# Fitting a minibinder to an S1 RNA-binding domain

How can a helical protein cover a greasy patch while accommodating the charges around it? On this S1 RNA-binding domain-containing protein from Nannocystis, the site mixes exposed leucines, prolines and tyrosines with acidic and basic side chains. All structures and binding effects described here are computed, not measured.

Target: MSEDTSLSVARADLIGERVLARVTRVEHYGLYLRHEDIAILVLIPDVSLEPIDLRARYRVGDEVEVRIVRYVAEHGLFKGSLVA

Starting 94-residue binder: MKKLKEIFQILLKELRVLLIILWRPIGEDEFFEYMLAIDKELKKDEGKTADEIVEKIAKKFGKKFSKSHKKAVKKFIKVMKKLEKLAKKMEKKQ

Predicted structure:
């Protein structure tokens, strides 16, 4: 329990950085990505400034560059953005 | 098939607007938490209504989940359910 929290806090140095991440899930509302041992969620407004159908555009396994915006402690997830 | 694609695009635009507009009055962290909880509930039981999911969210988050949050989340759930239903329909016709 506390080990997972400690690992997530230890990666806070990635906030603000752009990393290469791999798509692990594609939902209507967003993309789930993974960079090393961290999980990232990018919500649809942060994927594109224009309307987009994520399931038509992305597939599991795709690599994307993502900026790490912040950590969401309750879920062990970082929030990411492809638009800035 | 063209009609289904048009309806799907309208719903995607609605989802985008909901995520942009509703995010701000709720708060970024709270909306993120609600979204993850909603996703989990939608995957557990396809038969649950939007009202049933909203009640589950209200129980989980308590006072944090205000009446304005409830209205926004209910709309989000309804759009998500419509998108998934249409996506499955479009896959079968492919």
């Amino acid at each position: 329990m506390s080990e997972d929290t400690s690992l997530s806090v230890a990666r806070a140095d990635l906030i603000g950085e752009r990393v290469l991440a791999r798509v692990t899930r594609v939902e209507h509302y967003g993309l789930y990505l993974r960079h090393e041992d961290i999980a990232i969620l990018v919500l649809i407004p942060d994927v594109s400034l224009e309307p987009i159908d994520l399931r038509a555009r992305y597939r599991v396994g795709d690599e994307v560059e993502v900026r790490i915006v912040r950590y969401v402690a309750e879920h062990g997830l970082f929030k990411g953005s492809l638009v800035a | 098939m063209k009609k289904l694609k048009e309806i799907f695009q309208i719903l995607l635009k609605e989802l985008r607007v909901l995520l942009i507009i509703l995010w701000r009055p709720i708060g970024e962290d709270e909306f993120f938490e609600y979204m993850l909880a909603i996703d989990k509930e939608l995957k557990k039981d396809e038969g649950k209504t939007a009202d049933e999911i909203v009640e589950k969210i209200a129980k989980k988050f308590g006072k944090k989940f205000s009446k304005s949050h409830k209205k926004a989340v209910k709309k989000f759930i309804k759009v998500m359910k419509k998108l998934e239903k249409l996506a499955k329909k479009m896959e079968k016709k492919q």

Each candidate edits the reference, the best design so far. Edited positions are always the binder's.

## R16Y/W23M

In helix 1, R16 hydrogen-bonds to the backbone of target loop S48–E50, and W23 rests on target L43. Can tyrosine and methionine stand in?

Result: Predicted binding is essentially unchanged, and the reference stays. Y16 keeps the backbone bonds and adds target I44 and P45, while M23 still meets L43. The edits may be individually neutral or may offset each other.

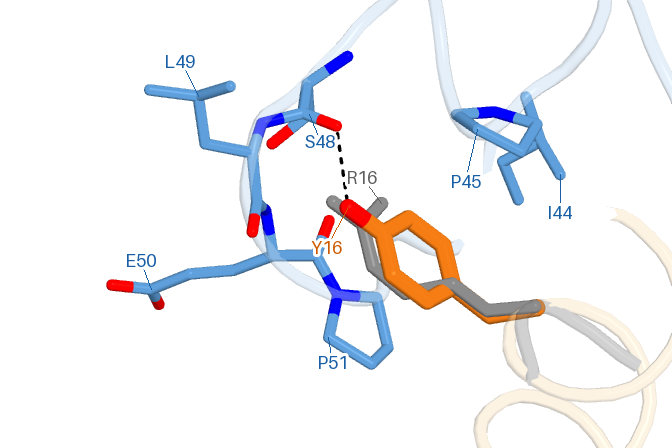
R16Y beside target I44, P45 and S48–P51, with the old side chain gray, the new one orange and target residues blue. Here and below, any dashes link polar atoms that lie close in one sampled model; the text counts only contacts that most of the models share.

## R16Q/L36V

R16 holds that loop, while L36 in helix 2 lies against target L41, H75 and L77. What do shorter side chains do?

Result: The candidate ranks worse. Q16 only grazes the loop, and V36 retains just H75. Both probably lack reach.

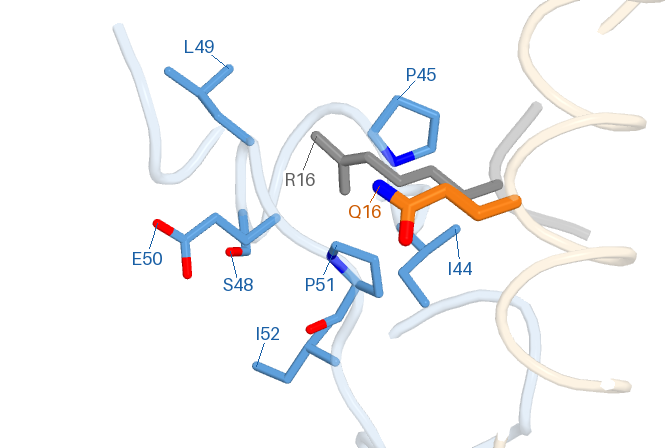
R16Q with target I44, P45 and S48–I52.

## F32M/D39R

In helix 2, F32 covers target L41, L43, V72 and K79. D39 pairs with target R25 and hydrogen-bonds to target Y29, near acidic E27. How do a flexible chain and a reversed charge fare?

Result: It scores below the reference, with no reliable binding geometry. Repulsion between R39 and target R25 is plausible but untested alone.

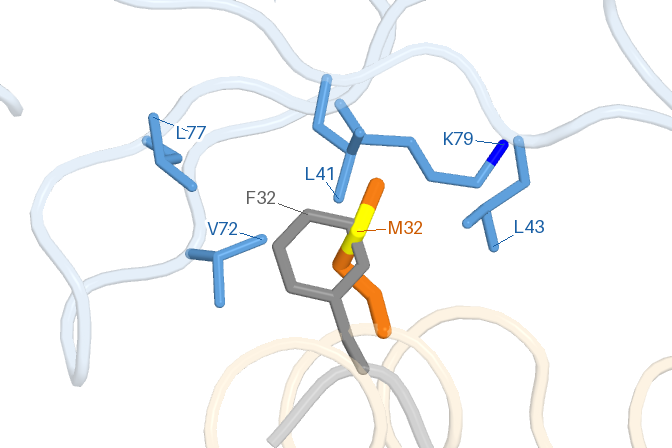
F32M with target L41, L43, V72, L77 and K79.

## L12N/M35A

L12 in helix 1 touches target D53, and M35 in helix 2 contacts target Y29 and L43. What follows from a polar amide and a methyl group?

Result: Predicted binding is reduced. N12 bonds to the backbone of target I52, but A35 hardly reaches Y29. The new bond apparently cannot repay the lost nonpolar packing.

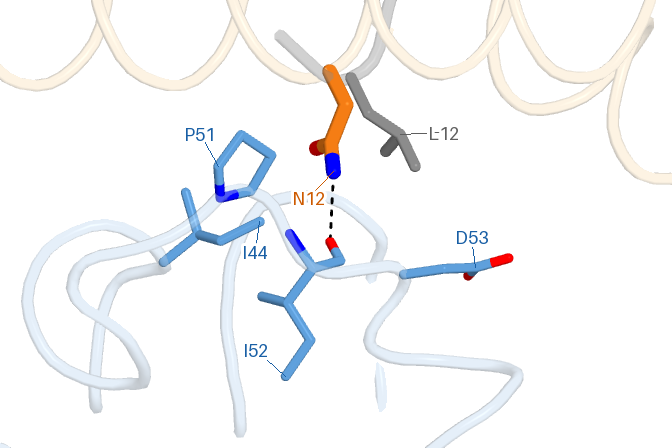
L12N with target I44 and P51–D53.

## D39Y/E84K

D39 engages target R25 and Y29, while E84 in helix 4 bonds to target H28 and pairs with R55. What happens without both acids?

Result: The design ranks far worse and has no dependable placement. Stripping both target arginines of their partners, and setting a lysine near one, may explain it.

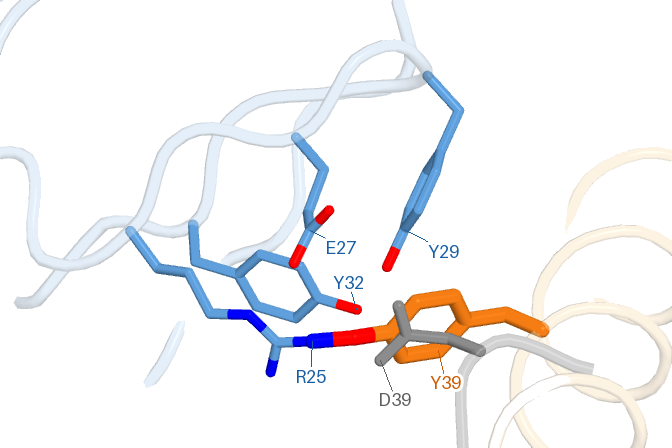
D39Y with target R25, E27, Y29 and Y32.

## F8K/R16Y

F8 in helix 1 leans on target H28, and R16 binds the target's S48–E50 backbone. What if one position gains a charge and the other loses one?

Result: Predicted binding is improved, making this the new reference. K8 forms a salt bridge with target D53, and Y16 spans target I44, P45 and L49–P51 while keeping backbone bonds. R16Y was neutral alongside W23M, so K8, retaining W23, or the combination could matter.

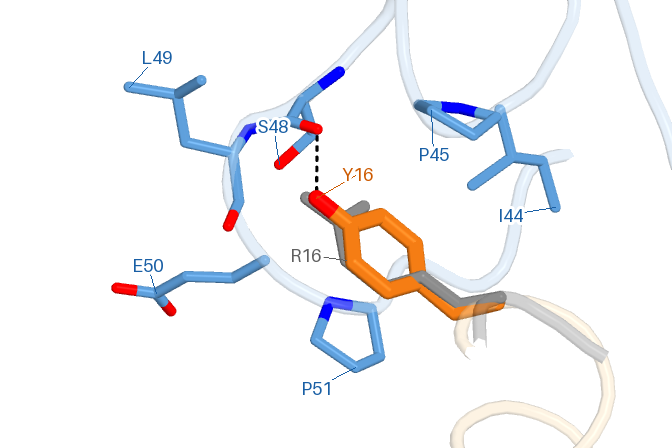
R16Y with target I44, P45 and S48–P51.

## I57V/K92A

Neither I57 in helix 3 nor K92 in helix 4 steadily touches the target. Does trimming them matter?

Result: The candidate scores below the reference. The new residues also stay off the target, while binder F76 loses target Y29. The contacts give no direct explanation.

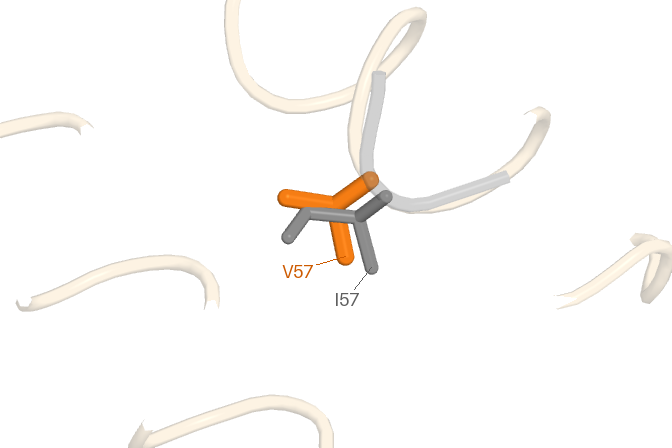
I57V, with no target residue close enough to draw.

## L12T/E28K

L12 touches target D53, and E28 in helix 2 currently pairs with target R70. How are a hydroxyl and a positive charge received?

Result: Predicted binding is reduced. T12 contacts target I52 and D53, while K28 lies against R70 without a salt bridge. Like charges are a possible cause.

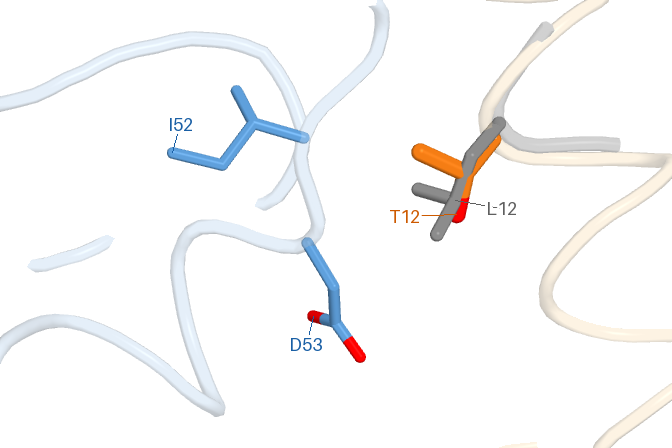
L12T with target I52 and D53.

## E28S/L36I

E28 pairs with R70, and L36 now meets target Y32, H75 and L77. Can serine and leucine's isomer substitute?

Result: This pair ranks worse. S28 scarcely touches R70, and I36 reaches target L41 and H75 but misses Y32 and L77. Binder W23 also loses contacts. The missing charge and altered branching may both contribute.

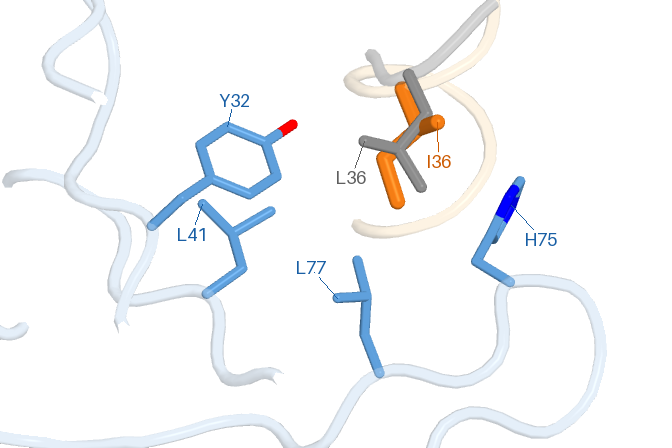
L36I with target Y32, L41, H75 and L77.

## L19A/A87E

L19 in helix 1 sits on target I44 and P45, whereas A87 in helix 4 has no lasting contact. What comes of shrinking one and charging the other?

Result: The candidate scores above the reference and replaces it. E87 bonds to target H28 and pairs with R55, despite nearby D53. A19 keeps P45, which binder F31 now also reaches, though E28 loses target R70. The added polar contacts probably help, but neither edit is isolated.

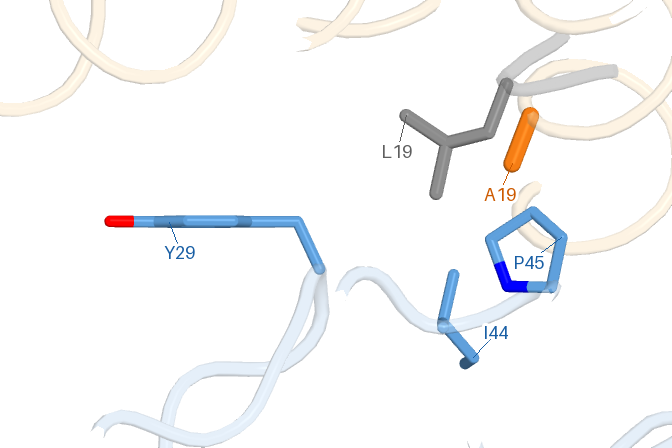
L19A with target Y29, I44 and P45.

## L15M/L36A

L15 in helix 1 contacts target H28, and L36 nestles among target Y32, L41, H75 and L77. How do methionine and alanine compare?

Result: Predicted binding is greatly reduced. M15 adds target Y29, but A36 keeps only H75, probably leaving a hydrophobic gap.

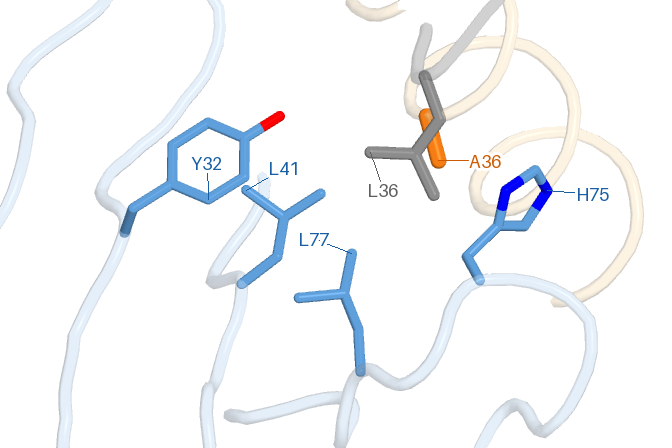
L36A with target Y32, L41, H75 and L77.

## E33S/K43R

In helix 2, E33 brushes target H75 and K43 lies near positively charged target R25. Do serine and arginine change anything?

Result: It ranks about level, so the reference stands. S33 bonds to H75, and R43 rests against R25, where persistent repulsion may offset any gain.

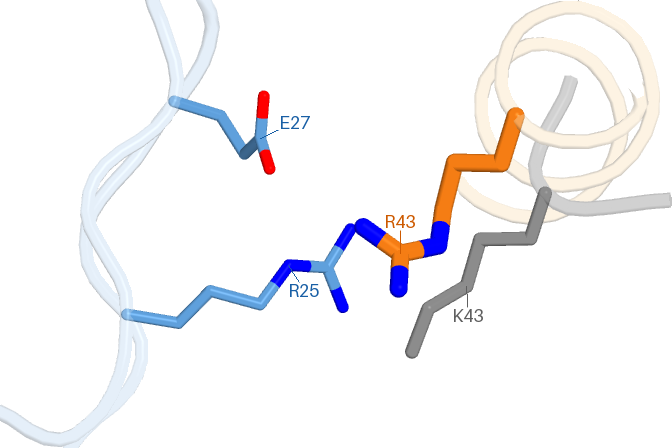
K43R with target R25 and E27.

## A19I/K43R

A19 touches target P45, and K43 neighbors target R25. What does more bulk bring?

Result: Predicted binding is about unchanged, and neither edit is kept. I19 adds target Y29 and I44, and R43 pairs with target E27. Binder Y16 and F31 lose some packing, so gains and losses may cancel.

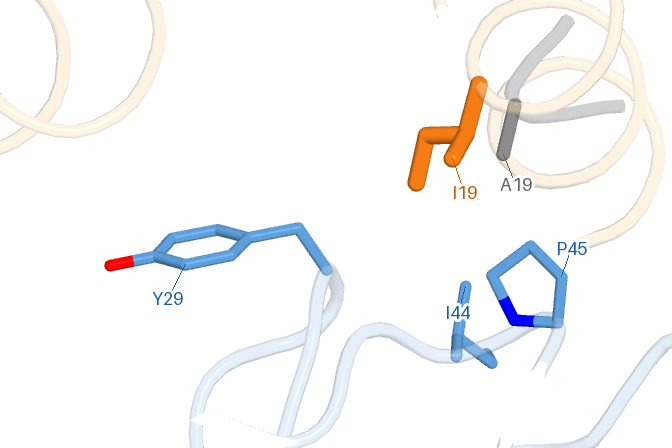
A19I with target Y29, I44 and P45.

## L15E/A19V

L15 rests on target H28, and A19 on target P45. How do an acid and a branched chain fit?

Result: The design scores below the reference. E15 bonds to H28 and touches target Y29, while V19 keeps P45. Since the larger I19 was tolerated, partly burying a charge at 15 is the likelier cost.

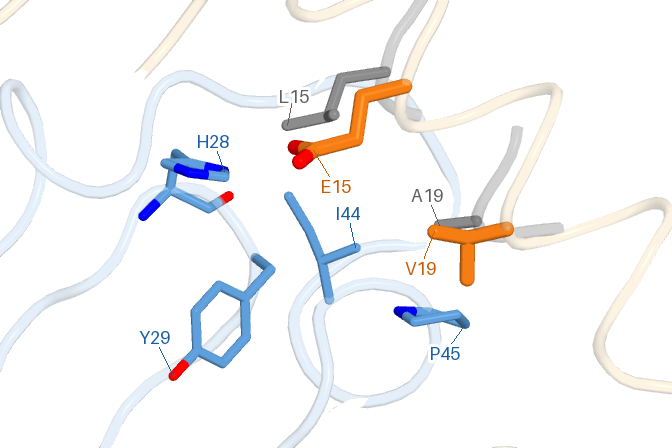
L15E and A19V with target H28, Y29, I44 and P45.

## L12S/L15A

These leucines contact target D53 and H28, respectively. What happens when both become small?

Result: The candidate ranks far worse. S12 hydrogen-bonds to D53, but A15 loses steady contact. Helix 1 seems to need nonpolar bulk here, perhaps also for the binder's own fold.

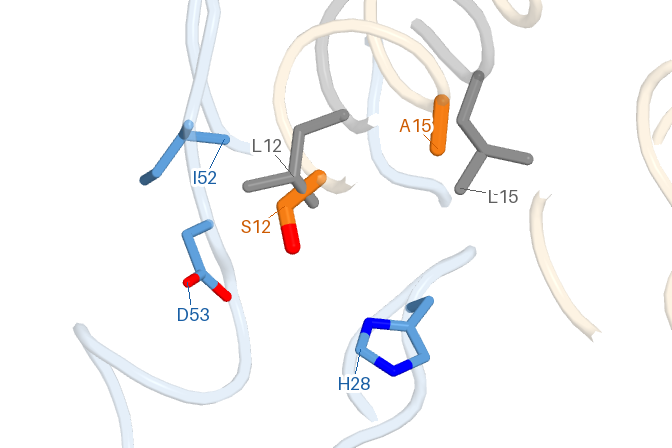
L12S and L15A with target H28, I52 and D53.

## Y16H/F31N

Y16 lines target I44 and S48–P51, bonding to the loop backbone. F31 in helix 2 covers target L43 and P45. Will smaller polar groups serve?

Result: Predicted binding is reduced. H16 keeps I44 and P51 but no backbone bonds, and N31 disengages. Both seem too short for these contacts.

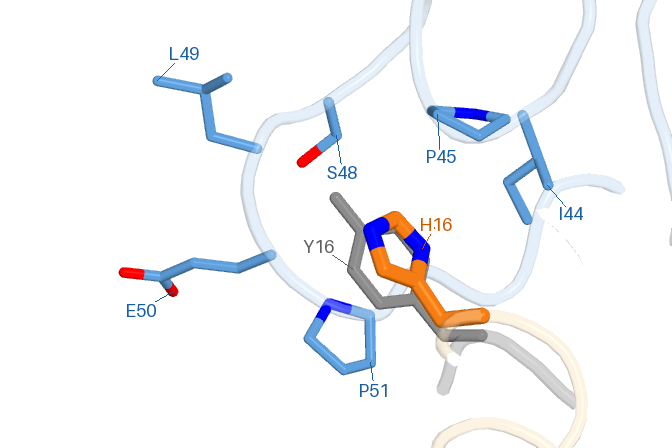
Y16H with target I44, P45 and S48–P51.

## K8R/D39P

K8 pairs with target D53, and D39 engages target R25 and Y29. What do arginine and proline do?

Result: It scores far below the reference, with no trustworthy docked arrangement. K8R conserves charge, so suspicion falls on proline, which removes the acid and can disrupt helix 2.

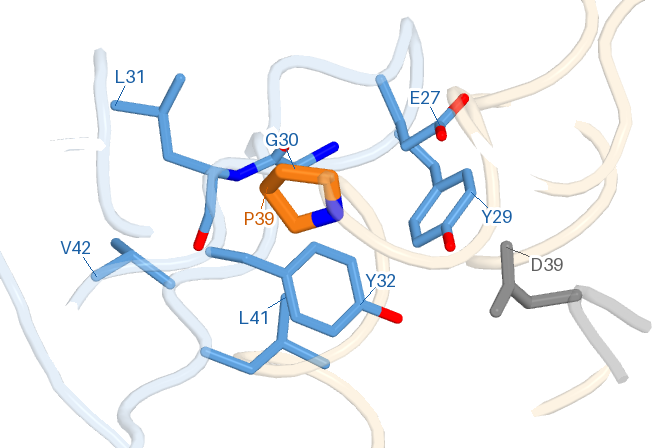
D39P, laid onto the earlier design's pose, with target E27, Y29–Y32, L41 and V42.

## F32T/F76W

F32 spreads over target L41, L43, V72, H75, L77 and K79, while F76 in helix 4 touches target Y29. What if one shrinks and the other grows?

Result: The ranking hardly moves, and the reference remains. T32 trades broad packing for a hydrogen bond to K79, W76 keeps Y29, and binder E33 bonds to H75. These bonds may compensate, though the contacts do not fully explain the tolerance.

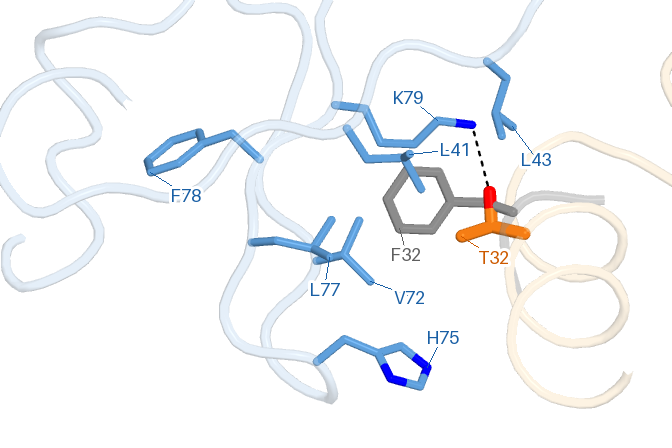
F32T with target L41, L43, V72, H75 and L77–K79.

## L36A/E46P

L36 contacts target Y32, L41, H75 and L77, while loop residue E46 has no steady partner. How does alanine fare alongside a loop proline?

Result: The candidate ranks worse. A36 again retains only H75, and P46 stays off the target. Lost packing is the likely cause, consistent with the other L36 replacements.

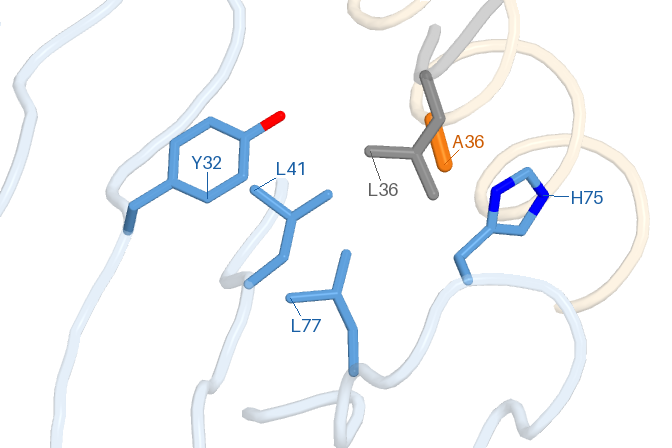
L36A with target Y32, L41, H75 and L77.

## What the predictions favor

The best design carries F8K/R16Y/L19A/A87E and ranks far better than the start, with a confidently predicted interface.

Final binder: MKKLKEIKQILLKELYVLAIILWRPIGEDEFFEYMLAIDKELKKDEGKTADEIVEKIAKKFGKKFSKSHKKAVKKFIKVMKKLEKLEKKMEKKQ

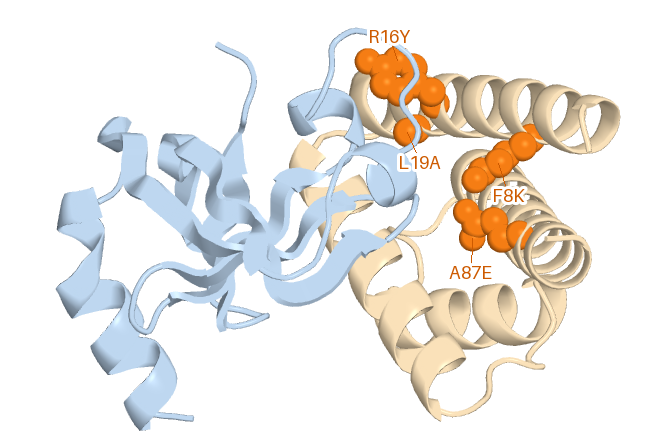
The final complex, with the target pale blue, the binder pale orange and side chains that differ from the start as orange spheres.

Because edits came in pairs, individual preferences remain inferences. The predictions favor leucine at binder position 36, against target Y32, L41, H75 and L77, and leucines at 12 and 15 beside target D53 and H28. Nonpolar F31 and M35 cover target L43. Position 16 suits a long side chain such as tyrosine that both packs against and hydrogen-bonds to the target's S48–P51 loop.

Around this core, the models favor complementary charges: binder K8 facing target D53, D39 facing R25, and E84 and E87 facing R55. Positions 19, 32 and 43 allow some variation.

Avoid replacing D39, since every such candidate lost a reliable placement. Also avoid shortening or rebranching L36, reversing the acids that face target arginines, and trading the helix 1 leucines for polar groups, even when a new hydrogen bond appears.